# Side-chain changes in a nanobody designed against an ArsR family regulator

The target is an ArsR family transcriptional regulator from Bacteroidota, possibly a single domain of the full protein. Its site is largely helical and combines aromatic and aliphatic side chains with charged and polar ones.

Target sequence: MNTKKHLPMCGTQIDRATRMVRAYKHPNRYEIIGRLLRHGKLSSGEIASYLKLEEHYISEQLDILCRNGLVTVEGFGEQRYFAANEARLQVLKKCVAVFNNSASN

The binder is a 124-residue nanobody (VHH), numbered sequentially along the chain rather than by an antibody scheme.

Starting binder sequence: QVQLVESGGGLVQAGDSLTLSCAASGRTSSVDSMGWFRQHPGKEREFVASIVLFFGFTYYADSVKGRFTISRDDVKNMVYLQMNSLKPEDTAVYYCAASNSLRLADRPERYNYWGQGTQVTVSS

Backbone model:
């Protein structure tokens, strides 16, 4: 059952959660994630078209998202496709929920 | 199990506004997205709006875009549907639905839990 064998988050987990929140909070990166959660896989060109932004800029935002684990990539060269990393987004949600429960107690 | 209870339905006139609410209870920690569907008499359920609860992403059917707004209260596990500029063709039973996925899904089979529905009737 839900016995709160609460293990404190270590510094690495806190750092990872913080970086994910920062990567997510930026307006353009937020919109990229939303498009990927709606459409599944998109190329950087498709994302640039949806957001009406320059593709090189979108590629930079995707790199930030990929480095922070929020987006995954597959394919090669100009045939690269990006998808939201739902598992990592679930981890971020759970980390925030754990902190909120600890603070409330 | 997750239980969903809709409220706020009723009879209104064309042009009116109405707010539907959906309360989620039970094992809600696994619920990541919620949505609204509606069913006109004799027809299949059709998508109205969805939201990813923690992150706030939303998606709307074209027929309601600009008139309806989905929103949430993550603390209360509540989802709302603000319906403005109502038309007689908005008359339907409105269902709240919930999913264990972060996706902005527009198909009923992507949703794990359903409420009983609330009737909205828009008279001309």
């Amino acid at each position: 059952m839900n016995t709160k064998k609460h293990l404190p988050m270590c510094g690495t987990q806190i750092d990872r959660a913080t970086r994910m929140v920062r990567a997510y909070k930026h307006p353009n990166r937020y919109e990229i994630i939303g498009r990927l959660l709606r459409h599944g896989k998109l190329s950087s060109g498709e994302i640039a078209s949806y957001l009406k932004l320059e593709e090189h800029y979108i590629s930079e935002q995707l790199d930030i998202l990929c480095r922070n684990g929020l987006v995954t990539v597959e394919g090669f060269g100009e045939q690269r496709y990006f998808a939201a990393n739902e598992a990592r987004l679930q981890v971020l949600k759970k980390c925030v929920a754990v902190f909120n429960n600890s603070a409330s107690n | 199990q997750v239980q969903l209870v809709e409220s706020g339905g009723g009879l209104v006139q064309a042009g009116d506004s109405l707010t539907l609410s959906c309360a989620a209870s039970g094992r809600t920690s696994s619920v990541d997205s919620m949505g609204w569907f509606r069913q006109h008499p004799g027809k299949e359920r059709e998508f109205v709006a969805s939201i990813v609860l923690f992150f706030g992403f939303t998606y709307y059917a074209d027929s309601v875009k600009g008139r309806f707004t989905i929103s949430r209260d993550d603390v209360k596990n509540m989802v709302y549907l603000q319906m403005n500029s109502l038309k007689p063709e908005d008359t339907a039973v409105y269902y709240c639905a919930a999913s264990n996925s972060l996706r902005l899904a527009d198909r009923p089979e992507r949703y794990n839990y359903w409420g009983q529905g609330t009737q909205v009737t828009v008279s001309s």

All structures, and all gains or losses in binding, are computed rather than measured. Mutations always refer to the binder, and each mutant is compared with the parent sequence, meaning the best design up to that point.

## 1. F57M and Y59Q

Swapped into the parent sequence, F57M and Y59Q are predicted to impair binding severely. In CDR2, F57 lies against target Y30, I33, G34 and L37. Methionine adds a backbone hydrogen bond to target Y30 but loses G34 and L37, suggesting that a flexible chain covers this patch less well than a ring. Q59 still touches target R38 without the tyrosine's hydrogen bond, and binder D106 loses its salt bridge to that arginine.

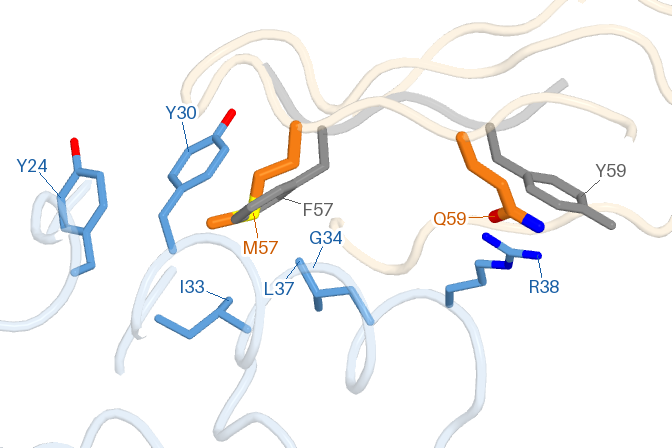
F57M and Y59Q near target Y30, I33, L37 and R38, with old side chains gray, new ones orange and target residues blue. In every panel, a dashed line is a polar contact in that particular model; some don't hold up in repeat predictions, and the text doesn't count them.

## 2. G56S and F57Q

The G56S/F57Q mutant has far lower predicted affinity than the parent sequence. No reliable pose emerges, so its contacts are unknown. Binder G56 only grazes target Y30, while F57 covers a mostly nonpolar patch that may suit glutamine's amide poorly.

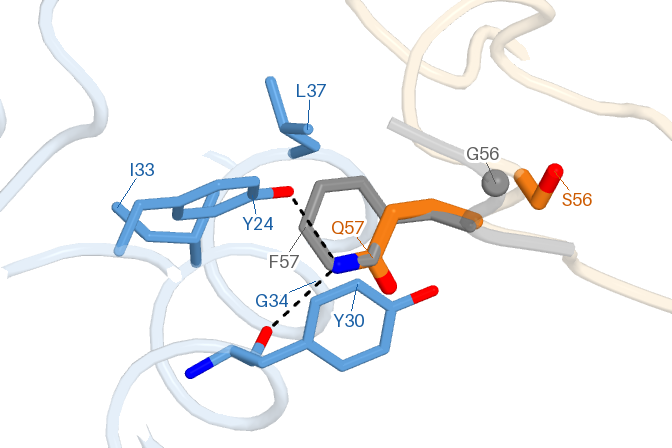
G56S and F57Q near target Y24, Y30, I33 and L37.

## 3. F55W and N100T

With F55W and N100T, the binder is expected to bind much less avidly, and its placement is uncertain. F55 in CDR2 rests on target Y24, L89 and L92, whereas N100 in CDR3 makes no lasting contact. Tryptophan may be too bulky here, although an indirect effect of T100 cannot be excluded.

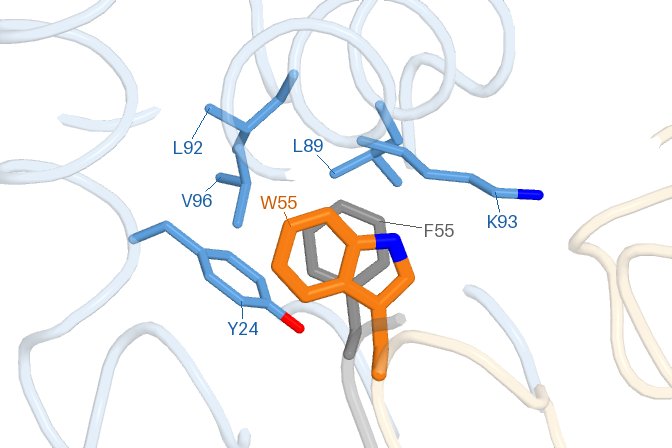
F55W near target Y24, L89 and L92.

## 4. F54Y and Y59I

Following F54Y and Y59I, the target is predicted to be bound less well than by the parent sequence. Binder F54 contacts target K93 and V96; tyrosine keeps K93 and exchanges V96 for A97. I59 remains against target R38 but cannot hydrogen bond through its side chain, which may contribute to the decline.

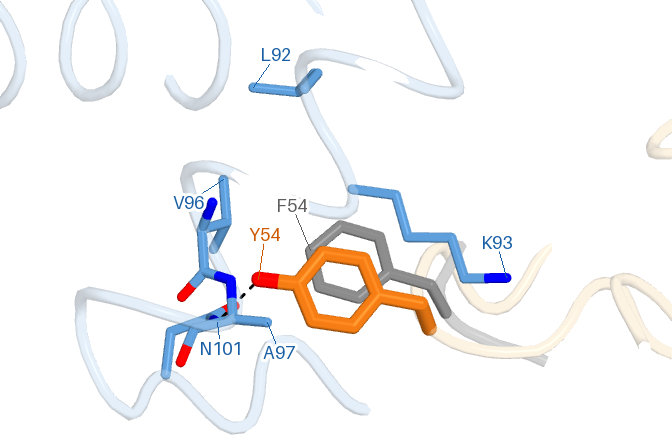
F54Y near target K93, V96 and A97.

## 5. V31E and R103I

Consider V31E with R103I, a pair that greatly worsens predicted binding and leaves no dependable pose. V31 in CDR1 has no persistent target contact. R103 in CDR3 lies against target L37 and E86 and hydrogen bonds to the L37 backbone. Isoleucine lacks arginine's reach and donor groups, a plausible cause that cannot be separated from the new charge at binder position 31.

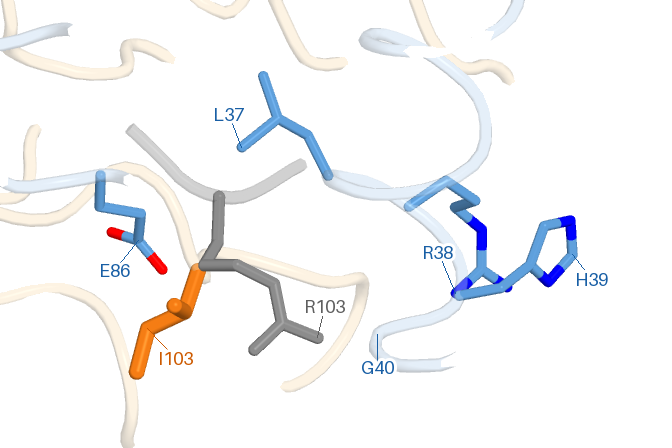
R103I, laid onto the earlier design's pose, near target L37, R38 and E86.

## 6. F54W and Y59F

If we introduce F54W and Y59F, the model gives looser binding. W54 contacts the same target K93 and V96 as phenylalanine, so the larger ring finds no new partner. F59 touches target G34 and R38, but without a hydroxyl it loses the hydrogen bond to R38.

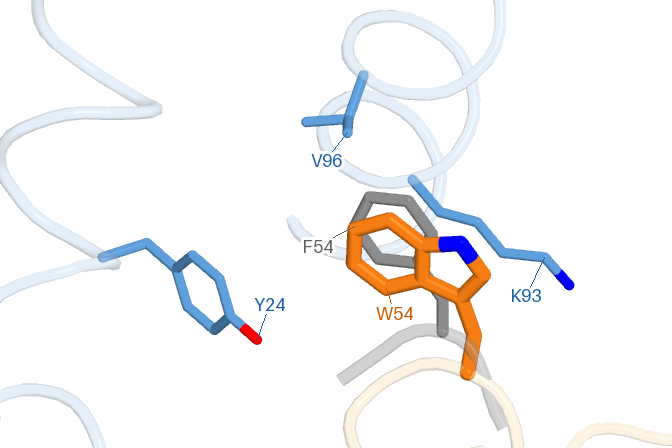
F54W near target Y24, K93 and V96.

## 7. D32N and F57Y

Placed in the parent sequence, D32N and F57Y boost predicted binding. Y57 keeps the ring's contacts with target Y30, I33, G34 and L37, and adds hydrogen bonds to target Y24 and the Y30 backbone. In CDR1, N32 replaces aspartate's salt bridge to target K93 and hydrogen bond to Q90 with a hydrogen bond to K93. Added polar bonding with intact packing may explain the gain, though neither mutation is tested alone. Both are carried forward.

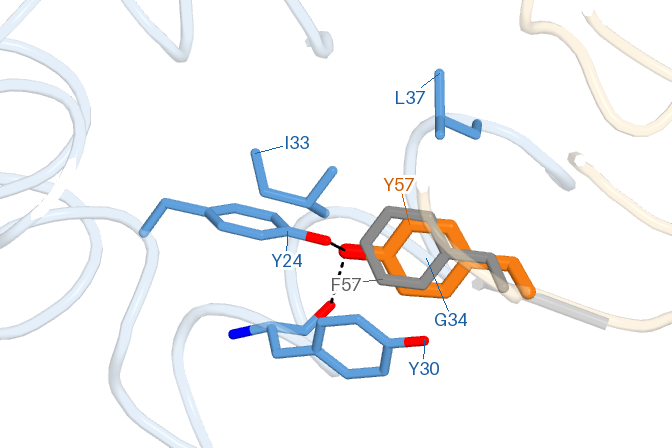
F57Y near target Y24, Y30, I33, G34 and L37.

## 8. F55L and L102V

For the F55L/L102V mutant, computed affinity is far below that of the parent sequence. L55 preserves contact with target Y24 and L89, its backbone hydrogen bond moving from target Y30 to Y24. In CDR3, L102 spans target E86, L89 and Q90, but the shorter valine reaches only E86 and loses the backbone hydrogen bond to it. Binder S101 also stops bonding to E86, suggesting that this stretch of loop is less well seated.

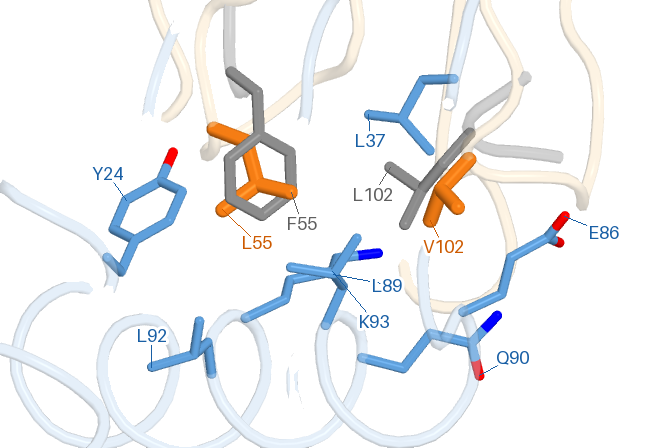
F55L and L102V near target Y24, E86, L89 and Q90.

## 9. L53V, F55L and L102F

With L53V, F55L and L102F, the model has the binder holding the target more avidly. F102 retains leucine's contacts and extends to target K93. L55 sits against target Y24 and L92, with backbone hydrogen bonds to Y24 and Y30. V53 just brushes target K93, where L53 had no stable contact. Binder S29 and V31 gain backbone hydrogen bonds to K93, while binder Y57 loses its bond to target Y24.

Because F55L also occurs in mutant 8, the contrast points toward the size of binder residue 102, although L53V may contribute. All three mutations enter the parent sequence.

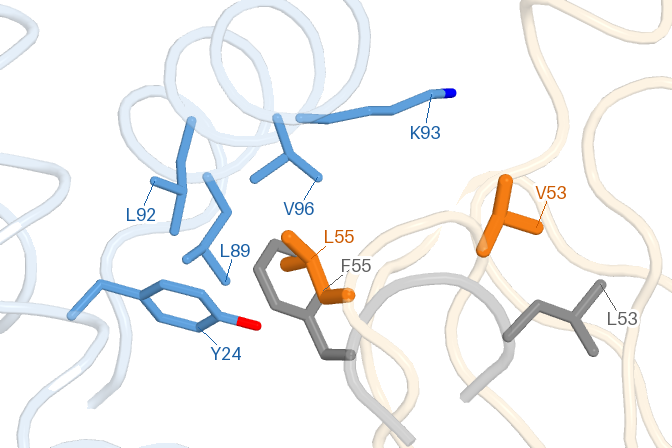
L53V and F55L near target Y24, L89, L92 and K93.

## 10. F102Y and R103M

After F102Y and R103M, the target is expected to be bound less well. Y102 gains a hydrogen bond to target Q90 but loses contact with K93, as do the backbones of binder S29 and V31. M103 still touches target L37 but lacks arginine's hydrogen bonds to the backbone of target L37 and R38. The new bond apparently does not offset these losses.

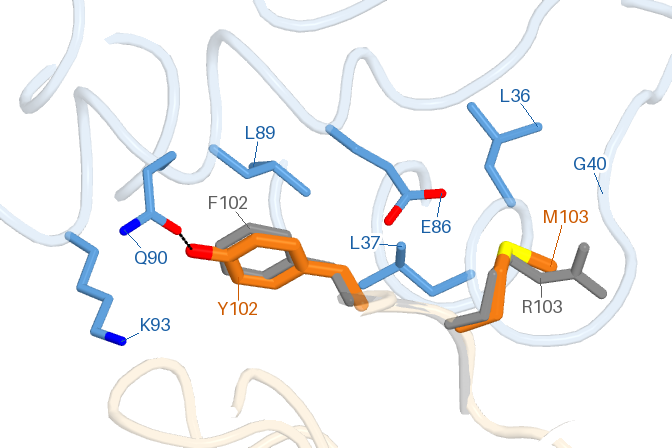
F102Y and R103M near target L37, E86, Q90 and K93.

## 11. V52L, G56L and R103W

Consider V52L, G56L and R103W, which together sharply worsen computed binding. L52 makes fuller contact with target L37 than valine does, while L56 loses glycine's light contact with target Y30. W103 lies against target L37 and G40 and hydrogen bonds to E86, but gives up the bonds to the L37 and R38 backbone. Binder N32 loses its bond to target Q90, and binder Y57 exchanges target Y24 for E31, hinting that the added bulk shifts the interface.

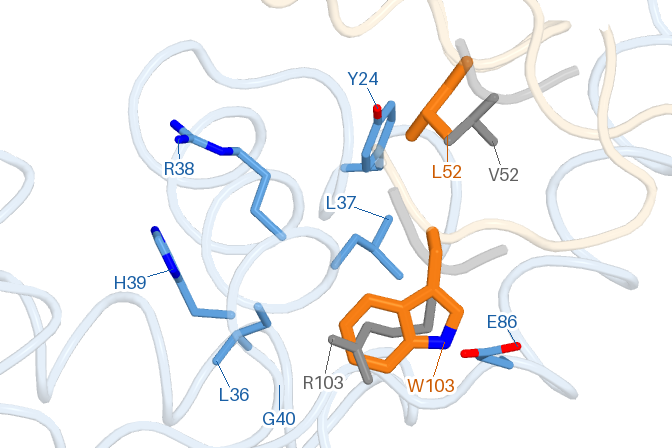
V52L and R103W near target L37, R38, G40 and E86.

## 12. G56A and Y57G

Introducing G56A and Y57G gives looser predicted binding. A56 contacts target Y30 and forms a backbone hydrogen bond to target Y24, while binder L55 loses its own bond to Y24. G57 abandons everything the tyrosine touched, from target Y24 to L37, and alanine's methyl group is probably too small to compensate.

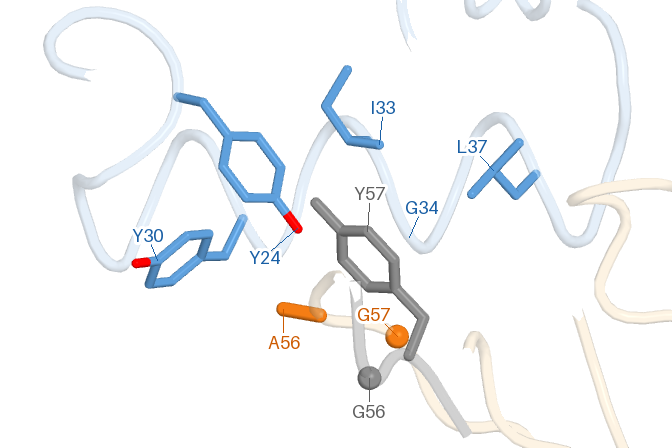
G56A and Y57G near target Y24, Y30, I33 and L37.

## 13. N32H and Y57R

Swapped into the parent sequence, N32H and Y57R strongly impair modelled binding. H32 touches and hydrogen bonds to target K93 but drops the bond that N32 now makes to Q90. R57 forms a salt bridge with target E31 and keeps Y30 and G34, yet loses Y24, I33, L37 and the bond to the Y30 backbone. A charge pair seems a poor substitute for a ring on this patch.

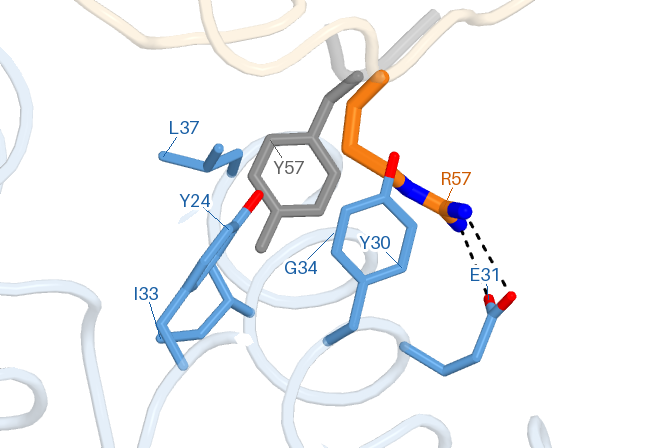
Y57R near target Y30, E31, I33 and L37.

## 14. S101Y and L104Y

The S101Y/L104Y mutant has lower predicted affinity than the parent sequence. Y101 hardly reaches target E86, with which serine forms a hydrogen bond. Y104 keeps the backbone-to-backbone bond with target L37, but its side chain lies on H39 and G40 instead of L37 and R38. Binder R103 switches its backbone partners from target L37 and R38 to A84, suggesting that the larger rings disturb CDR3.

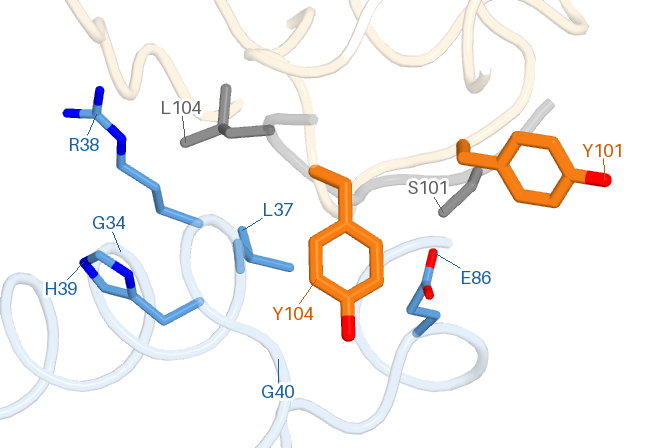
S101Y and L104Y near target L37, R38, H39, G40 and E86.

## 15. F54G and Y57H

With F54G and Y57H, the binder is predicted to bind more avidly. H57 preserves contact with target Y24, Y30, I33, G34 and L37, and hydrogen bonds to Y24 in place of the Y30 backbone. G54 gives up the ring's packing against target K93 and A97 and only skims K93 and V96. Binder R103 gains contact with target G40, while binder S29 loses its bond to K93. The contacts do not clearly explain the gain, although glycine may let CDR2 settle more freely. Both mutations are retained.

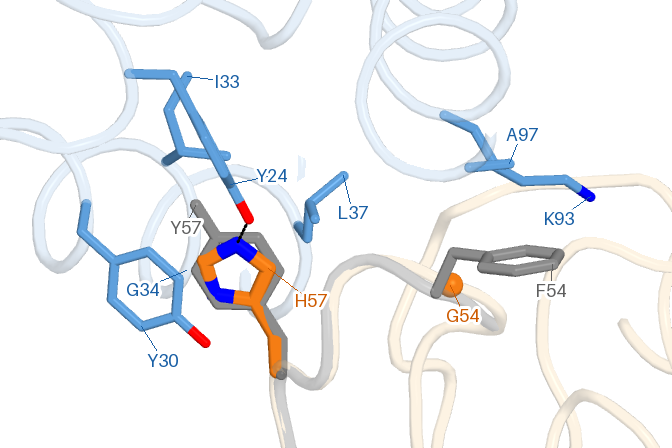
F54G and Y57H near target Y24, Y30, L37, K93 and A97.

## 16. G56Y, Y59E and R103N

Following G56Y, Y59E and R103N, predicted binding is weaker than for the parent sequence. Y56, like glycine, only grazes target Y30. Where Y59 now simply rests on target R38, E59 forms salt bridges with R35 and R38, and binder D106 also pairs with R38. However, the short N103 scarcely meets target L37, losing G40 and the bonds to the target backbone, and binder S101 releases target E86. These CDR3 losses may outweigh the new charge pairs.

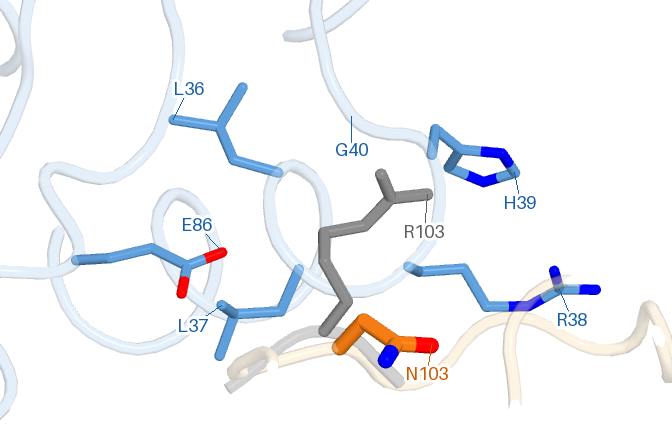
R103N near target L37, R38, G40 and E86.

## Final design and preferences of the site

Mutant 15 is the best design overall, with a confidently modelled interface and far better predicted binding than the start. It differs from the starting binder by D32N, L53V, F54G, F55L, F57H and L102F.

Final binder sequence: QVQLVESGGGLVQAGDSLTLSCAASGRTSSVNSMGWFRQHPGKEREFVASIVVGLGHTYYADSVKGRFTISRDDVKNMVYLQMNSLKPEDTAVYYCAASNSFRLADRPERYNYWGQGTQVTVSS

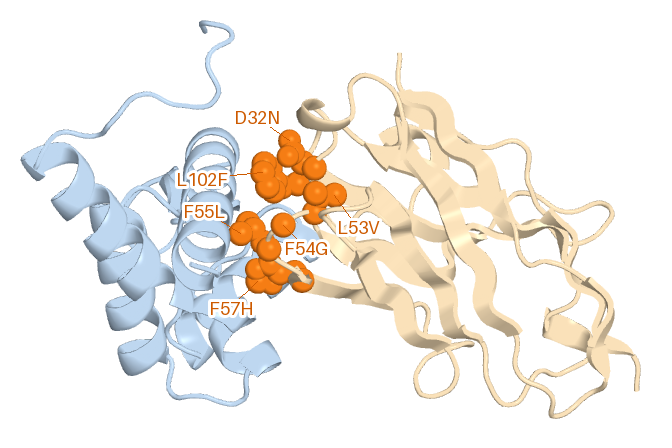
The final complex, with the target pale blue, the binder pale orange and side chains that differ from the start as orange spheres.

Because every mutant combines mutations, preferences at single positions are inferences. In CDR2, the predictions favor a ring at binder position 57, particularly one that can hydrogen bond, covering target Y24, Y30, I33, G34 and L37. Leucine at binder position 55 suits target Y24, L89 and L92, position 54 needs no large side chain, and Y59 rests on target R38. In CDR1, neutral N32 serves target Q90 and K93.

In CDR3, the predictions favor a small hydrogen-bonding S101 beside target E86 and a broad, nonpolar F102 across E86, L89, Q90 and K93. Binder R103 supplies a long hydrogen-bond donor for the target backbone at L37 and R38, with L104 packed against the same residues.

The computed results argue against removing the ring at binder position 57, shortening residue 102, or enlarging residues 54, 55, 101 and 104. Every mutant that replaces binder G56, Y59 or R103 also fares worse, and new salt bridges do not appear to repay lost packing or lost hydrogen bonds to the target backbone.